Biochemist: The target is the molybdopterin synthase sulfur carrier subunit from a Vulcanimicrobiota bacterium: MRRISSDEAHGFPPDVWYMLEPNMKVTVRFFASHREATGCASYGADVPHGACAADVLSQLCETFPRLQPLAHNAAFAINQTQVAPASPLHDGDELAVLPPMAGG

The starting nanobody, numbered sequentially rather than by an antibody scheme, is: QVQLQESGGGLVQAGGSLRLSCAASGSTSLIEGMGWYRQAPGKQREFVAISLFRDTIYAGSVKGRFTISRDNAKNTVYLQMNSLEPEDTAVYYCNVLRNDVQYWGQGTQVTVSA

Modelled complex:
């Protein structure tokens, strides 16, 4: 549920909705097999506040079912820096979904 | 069927610079990405940087100090390494991503002395 601070919400009846920006906007970039699976190099995603890189990919698997087998081993970058899958995103970030990057 | 040859490694003092090169030969059509990994003694190989189409991606530890670039006509990737630190000492491996397959070079030693 989106929230307005209590100071800014005065005057609402007790059962009125709290309205916040529901999602943050991230640009997702796809490469290699992820690009084939989605049919696009770039995708604008609306994702819940607090989502991490792995959460975004999990959400995108619903939109692009062919990502499902590729999701477990994906690597990630946020704004051109490699990050762990649990790394948090912020509004306006660019998330790159990369093939597995294990060196062995 | 991709062969990779790295060059440009060596010994440098901390604060110095080196430029690595890697030329790809063989079946080089449709190379998706060219990049670099490194492995220090006793450590796992770690990602350094990659050029994917028009994007570049860096490990956080090298961003701002290293610059990757690519000459597609020569199928060659470069790594300009500035402000080198002793922690950058490692064997640097060229990596090519083609058809979801990674190809690896033999490696070139970079040693940064204090």
């Amino acid at each position: 549920m989106r929230r307005i601070s209590s100071d800014e919400a005065h005057g609402f009846p007790p059962d009125v909705w709290y309205m916040l920006e529901p999602n943050m906007k991230v640009t997702v970039r796809f490469f290699a097999s992820h690009r084939e699976a989605t049919g696009c190099a770039s995708y604008g995603a609306d994702v819940p506040h607090g989502a991490c890189a792995a959460d975004v990919l999990s959400q995108l698997c619903e939109t692009f079912p062919r990502l499902q087998p590729l999701a477990h081993n994906a690597a990630f970058a946020i704004n051109q820096t490699q990050v762990a899958p649990a790394s948090p995103l912020h509004d306006g970030d660019e998330l790159a979904v990369l093939p597995p990057m294990a060196g062995g | 069927q991709v062969q990779l040859q790295e060059s440009g490694g060596g010994l440098v003092q901390a604060g110095g610079s080196l430029r690595l090169s890697c030329a790809a030969s063989g079946s080089t059509s449709l190379i998706e990405g060219m990049g670099w990994y490194r492995q220090a003694p006793g450590k796992q190989r770690e990602f350094v940087a990659i050029s994917l189409f028009r994007d570049t991606i860096y490990a956080g530890s090298v961003k701002g100090r290293f610059t990757i670039s690519r000459d597609n006509a020569k199928n060659t990737v470069y790594l300009q390494m500035n402000s080198l630190e002793p922690e950058d000492t490692a064997v640097y491996y060229c990596n090519v991503l083609r058809n979801d397959v990674q190809y690896w070079g033999q490696g070139t030693q970079v040693t940064v002395s204090a």

Structural biologist: All structures and binding effects here are model predictions, with no assay behind them.

Biochemist: The first round is I57T, in the binder's CDR2. What does the isoleucine touch?

Structural biologist: It rests against the target's A77, Q80 and L98. The mutation is predicted to impair binding severely, and the variant has no reliable placement. Threonine is smaller and more polar, so it probably covers this largely hydrophobic patch poorly.

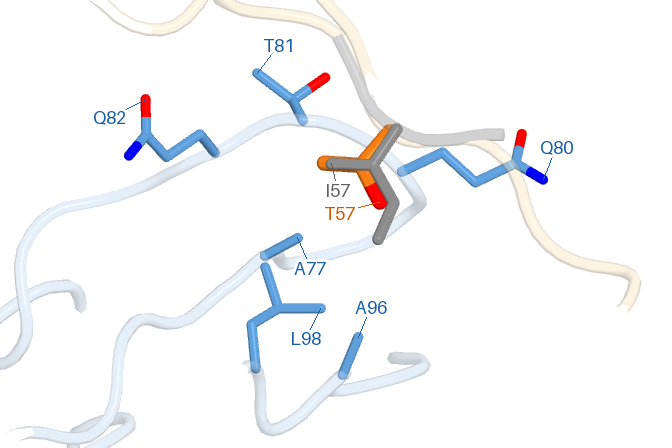
I57T overlaid on the earlier pose near target A77, Q80 and L98, with the old side chain gray, the new orange and target residues blue. Dashes in these pictures mark polar contacts in a single prediction; the discussion ignores those that don't recur across predictions.

Biochemist: What about R54G, also in CDR2?

Structural biologist: The arginine has no lasting target contact. The variant is predicted to bind more tightly and becomes the template. Glycine only grazes target R29, but hydrogen bonds appear from binder Y37 to the target's M101 backbone and from binder D55 to target Q80. Removing a positive charge near R29, or freeing the loop, may explain it.

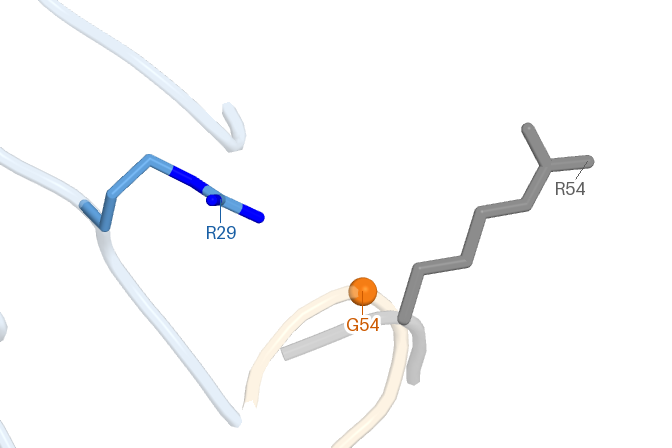
R54G beside target R29.

Biochemist: And I57K on that template?

Structural biologist: The isoleucine now contacts target A77, Q80, Q82 and L98. Lysine is expected to hurt badly, leaving no trustworthy binding geometry. Burying a charge against that patch is probably costly.

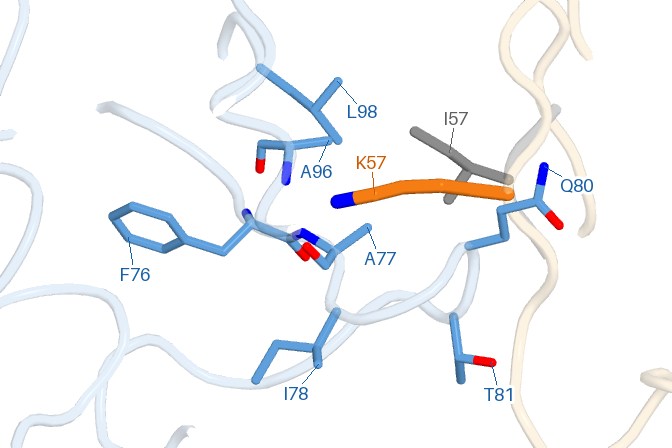
I57K overlaid on the earlier pose near target A77, Q80 and L98.

Biochemist: How does F53Y in CDR2 fare?

Structural biologist: The phenylalanine just brushes target R29, F31 and R35. Predicted binding is essentially unchanged, so F53 stays. Tyrosine settles against target F31, A32 and R35, while binder D55 loses its hydrogen bond to target Q80; the changes may cancel.

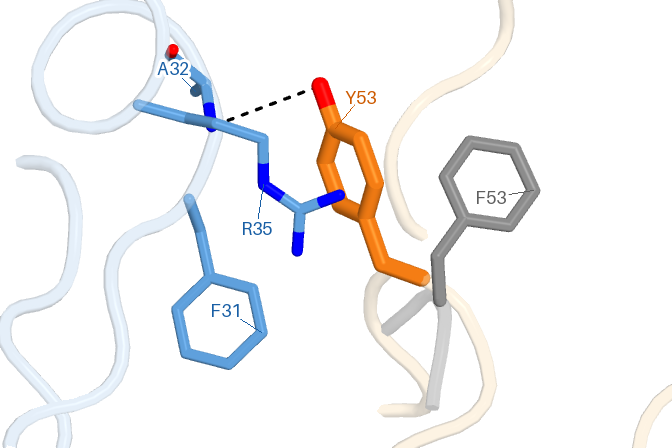
F53Y with target F31, A32 and R35.

Biochemist: Next door, what happens with L52R?

Structural biologist: This leucine leans on target F31. Arginine is computed to be strongly unfavorable, with no dependable arrangement for the complex. A long, charged side chain likely suits this nonpolar spot poorly.

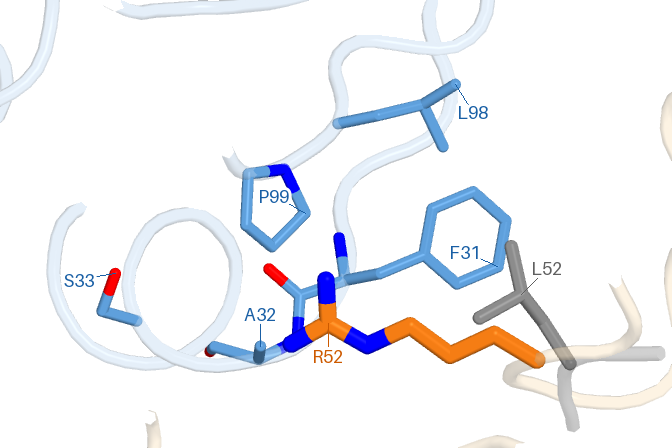
L52R overlaid on the earlier pose near target F31, L98 and P99.

Biochemist: And L52Y, replacing that same contact with target F31?

Structural biologist: It comes out behind in the prediction, so leucine stays. Tyrosine reaches target F31, L98 and P99, and binder Q102 gains a hydrogen bond to the target's P100 backbone, but binder D55 loses its bond to target Q80. The larger ring may displace the loop.

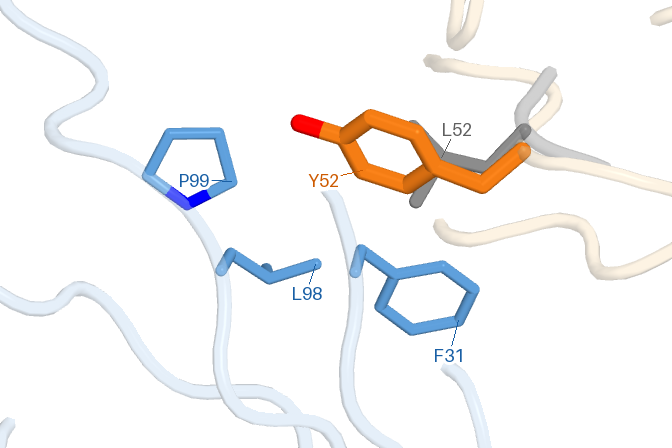
L52Y with target F31, L98 and P99.

Biochemist: What does Y58V do in CDR2?

Structural biologist: Y58 forms backbone-to-backbone hydrogen bonds with target Q80 and Q82. The variant is predicted to bind more weakly. Valine keeps those bonds, but the binder's Y37 and K63 lose theirs to the target backbone at M101 and N79, respectively. The tyrosine may support the interface indirectly.

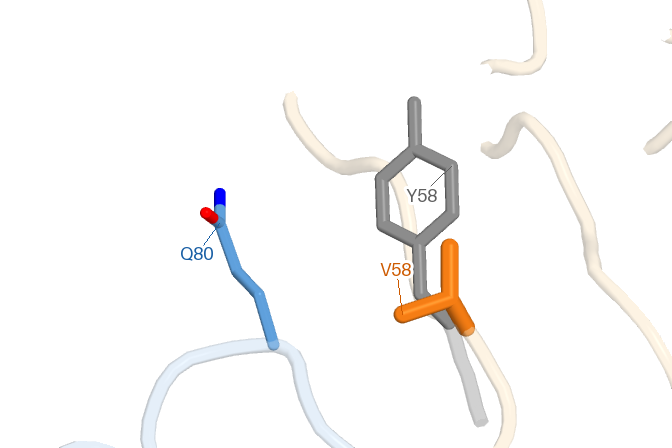
Y58V beside target Q80.

Biochemist: Over in CDR3, what about L97S?

Structural biologist: The leucine sits against target P99. The mutation is expected to hurt. Serine makes no persistent contact, probably being too short and polar to cover the proline ring. Binder E32 also leaves target A32, and binder D55 loses its bond to target Q80.

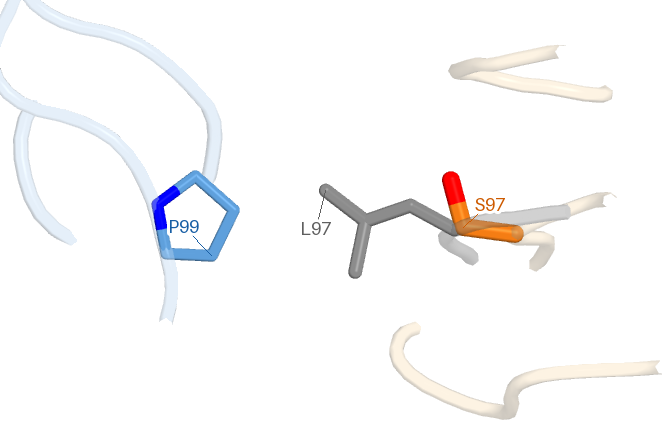
L97S beside target P99.

Biochemist: Back in CDR2, how does D55Y turn out?

Structural biologist: The aspartate forms a salt bridge with target R29, touches F31 and hydrogen-bonds to Q80, but lies near the target's negatively charged E94. Tyrosine is predicted to improve binding and joins the template. It lies against target R29, F31, Q80, E94 and A96, with a hydrogen bond to E94, while binder T56 gains hydrogen bonds to target Q80. Broad coverage and relief of charge repulsion seem to outweigh the lost salt bridge.

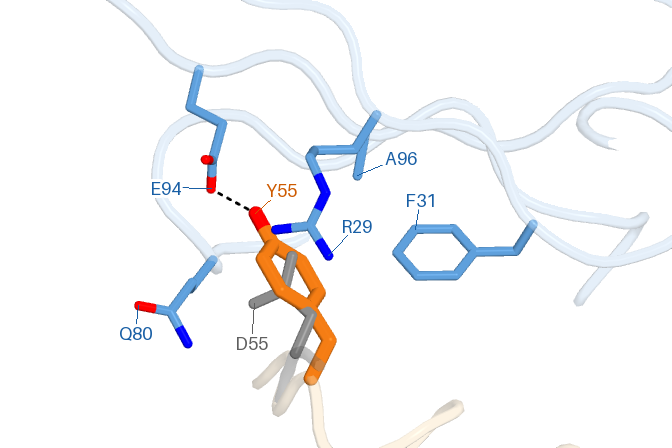
D55Y among target R29, F31, Q80, E94 and A96.

Biochemist: What if that position becomes serine, Y55S?

Structural biologist: That replaces the ring spanning the target's R29-to-E94 surface. The change is computed to be unfavorable. Serine touches only target F31, suggesting that a hydroxyl is insufficient without the ring's reach.

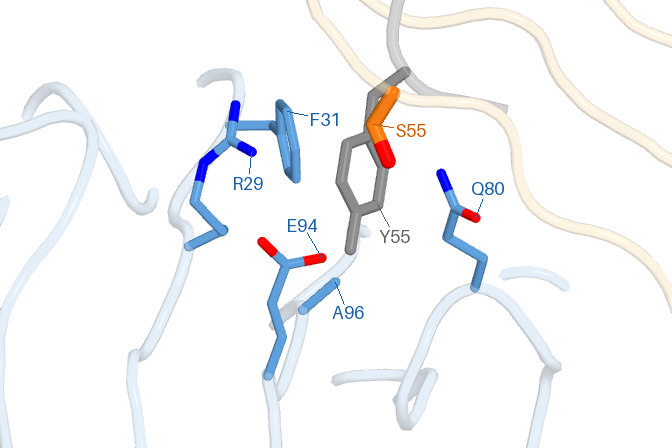
Y55S among target R29, F31, Q80, E94 and A96.

Biochemist: How about I57L?

Structural biologist: In this template, isoleucine meets target A77, Q82 and L98. The variant comes out far behind in the prediction. Leucine keeps those partners and adds Q80, though the binder's R45, I50 and Y55 lose packing against target G103, M101 and E94, respectively. Different branching may shift the binder, but the local contacts don't explain so large a drop.

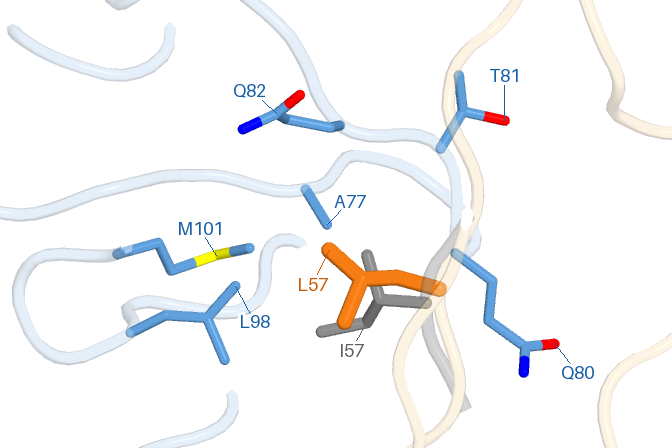
I57L near target A77, Q80, Q82 and L98.

Biochemist: And Y55E?

Structural biologist: The tyrosine has its broad packing and hydrogen bond to target E94. Glutamate is predicted to bind much more weakly. It touches target F31 and restores the salt bridge with R29, but brings negative charge back beside E94, and binder T56 loses its bonds to target Q80. Repulsion probably compounds the lost coverage.

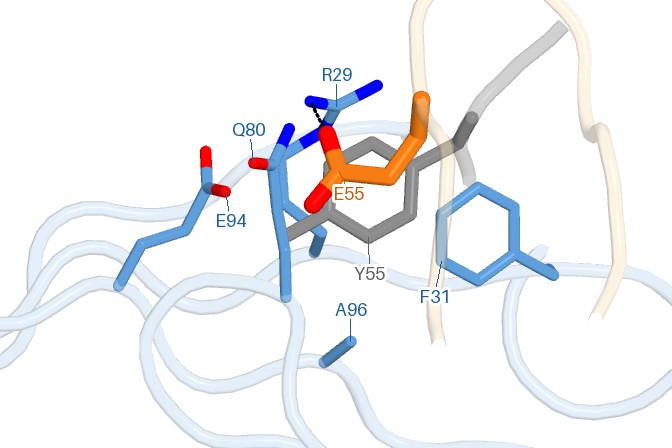
Y55E among target R29, F31, Q80, E94 and A96.

Biochemist: What about Y55N, exchanging those same tyrosine contacts for a neutral amide?

Structural biologist: It is expected to hurt greatly. Asparagine retains only target F31, so neutrality alone seems insufficient. The contacts don't show why the penalty exceeds serine's.

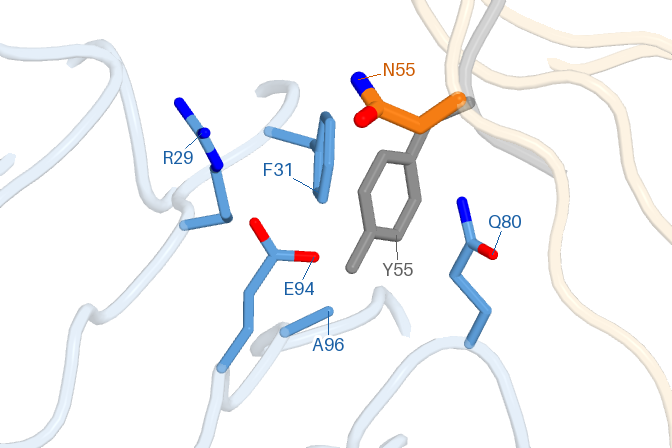
Y55N among target R29, F31, Q80, E94 and A96.

Biochemist: How does F53Y behave now that Y55 is present?

Structural biologist: Here the phenylalanine rests on target F31. The mutation is computed to be neutral and is not kept. Tyrosine makes the same contact, its hydroxyl apparently adding little.

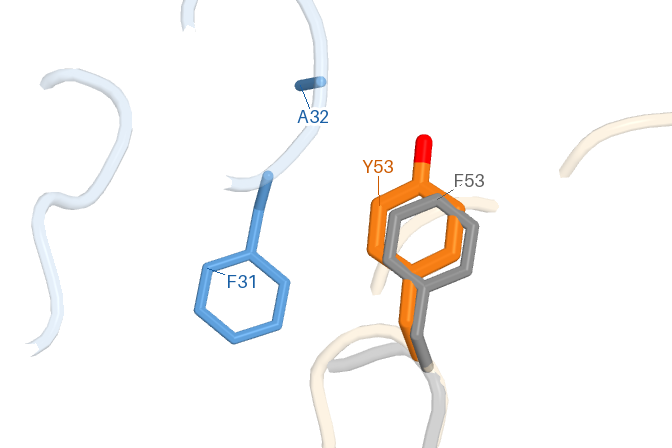
F53Y with target F31 and A32.

Biochemist: And T56S in CDR2?

Structural biologist: Threonine hydrogen-bonds to target Q80 through both backbone and side chain. The prediction is about level, and T56 stays. Serine keeps only the backbone bond, suggesting the side-chain bond is dispensable or offset by small packing shifts elsewhere.

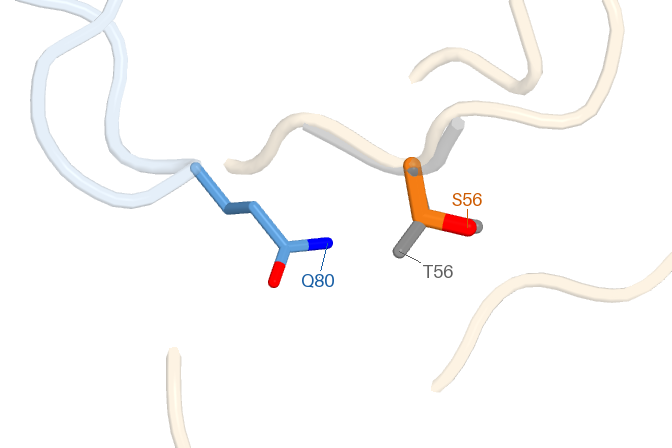
T56S beside target Q80.

Biochemist: What does F53D do?

Structural biologist: It removes the ring lying on target F31. The variant comes out ahead in the prediction and becomes the template. Aspartate only skims target F31 and R35, while binder E32 regains target A32 and binder R45 hydrogen-bonds to the target's G103 backbone. A negative charge near R35 may help, though no salt bridge appears.

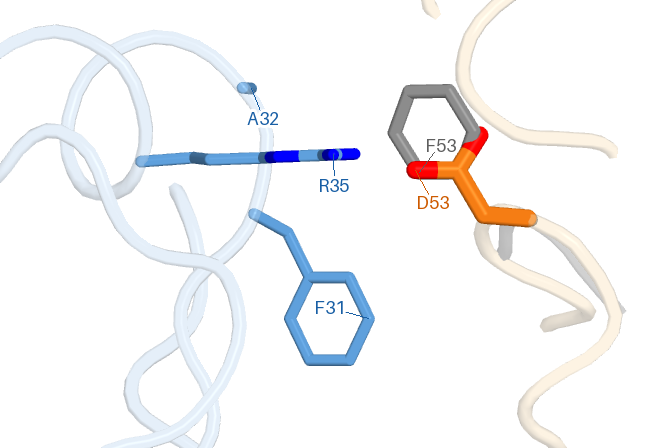
F53D with target F31, A32 and R35.

Biochemist: How does I57L fare in this background?

Structural biologist: Isoleucine contacts target A77, Q80, Q82 and L98. Leucine is predicted to impair binding. It has the same partners, but binder R45 loses its hydrogen bond to target G103. Side-chain shape again appears to matter beyond hydrophobicity.

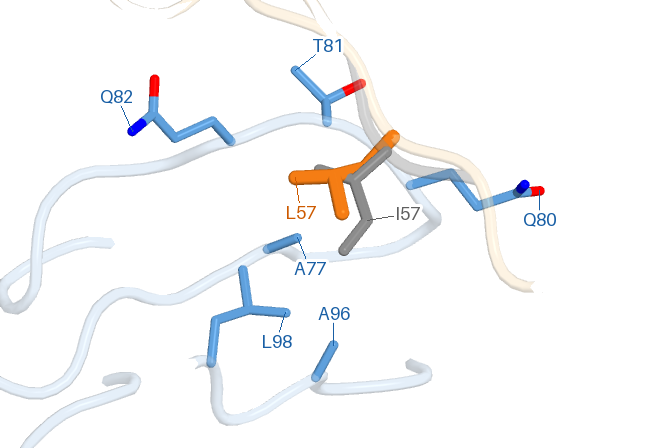
I57L near target A77, Q80, L98 and A96.

Biochemist: What about Y55R?

Structural biologist: Tyrosine still covers target R29, F31, Q80, E94 and A96. Arginine is computed to be unfavorable. It forms a salt bridge with target E94 and touches F31, but presses against the like-charged R29 and gives up Q80 and A96. Either charge at this position seems to meet a repelling neighbor.

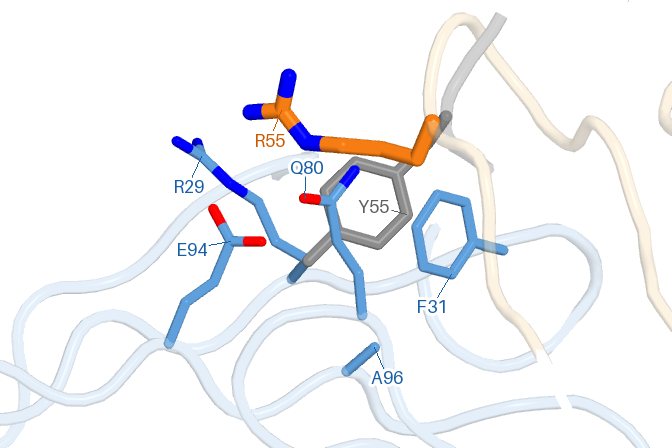
Y55R among target R29, F31, Q80, E94 and A96.

Biochemist: And E32D, in CDR1?

Structural biologist: The glutamate touches target A32. The mutation is expected to make little difference, so E32 stays. Aspartate keeps the contact, which apparently doesn't need the extra length.

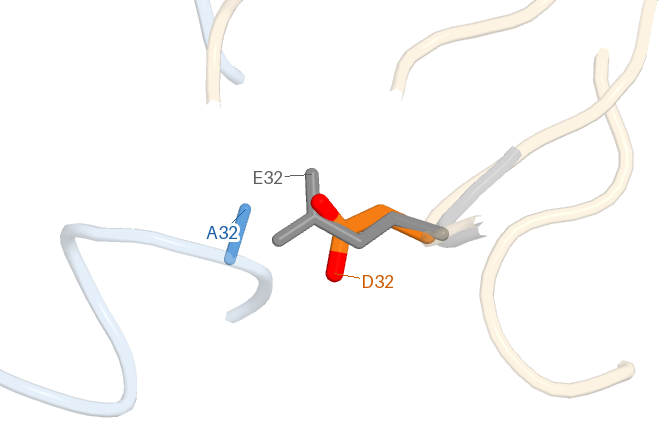
E32D beside target A32.

Biochemist: Which design is best overall?

Structural biologist: The one carrying F53D, R54G and D55Y. It has a confidently modelled interface and is predicted to bind much more tightly than the starting nanobody: QVQLQESGGGLVQAGGSLRLSCAASGSTSLIEGMGWYRQAPGKQREFVAISLDGYTIYAGSVKGRFTISRDNAKNTVYLQMNSLEPEDTAVYYCNVLRNDVQYWGQGTQVTVSA

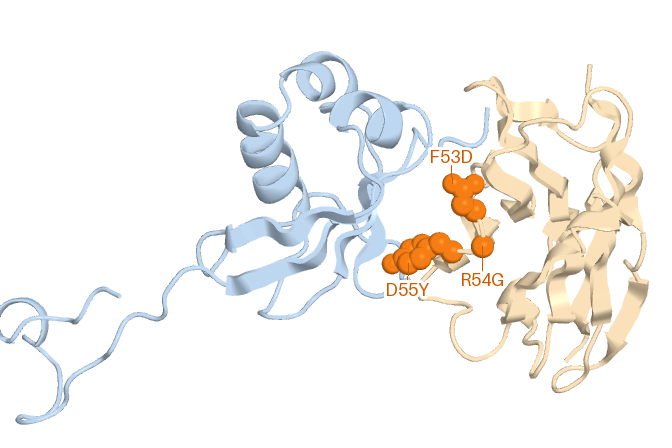
The final complex, with target pale blue, binder pale orange and side chains differing from the start as orange spheres.

Biochemist: What does this target want from a binder?

Structural biologist: The predictions favor an interface centered on CDR2. Binder position 57 needs isoleucine against target A77 and L98, where even leucine falls short. Position 55 prefers tyrosine, a neutral ring that spans the surface between target R29 and E94 and hydrogen-bonds to E94. Leucines at binder positions 52 and 97 suit target F31 and P99.

The backbones of binder T56 and Y58 anchor the target's Q80–Q82 loop, with tyrosine preferred to valine at 58. In the framework, binder Y37, R45 and F47 hold the target's M101–G103 tail, although those positions are not varied. Glycine is favored at binder position 54 and aspartate at 53, while conservative swaps at 32 and 56 are tolerated.

The predictions argue against charged or small polar side chains at binder positions 55 and 57, arginine or tyrosine at 52, and serine at 97. An extra contact or salt bridge does not by itself mean tighter predicted binding.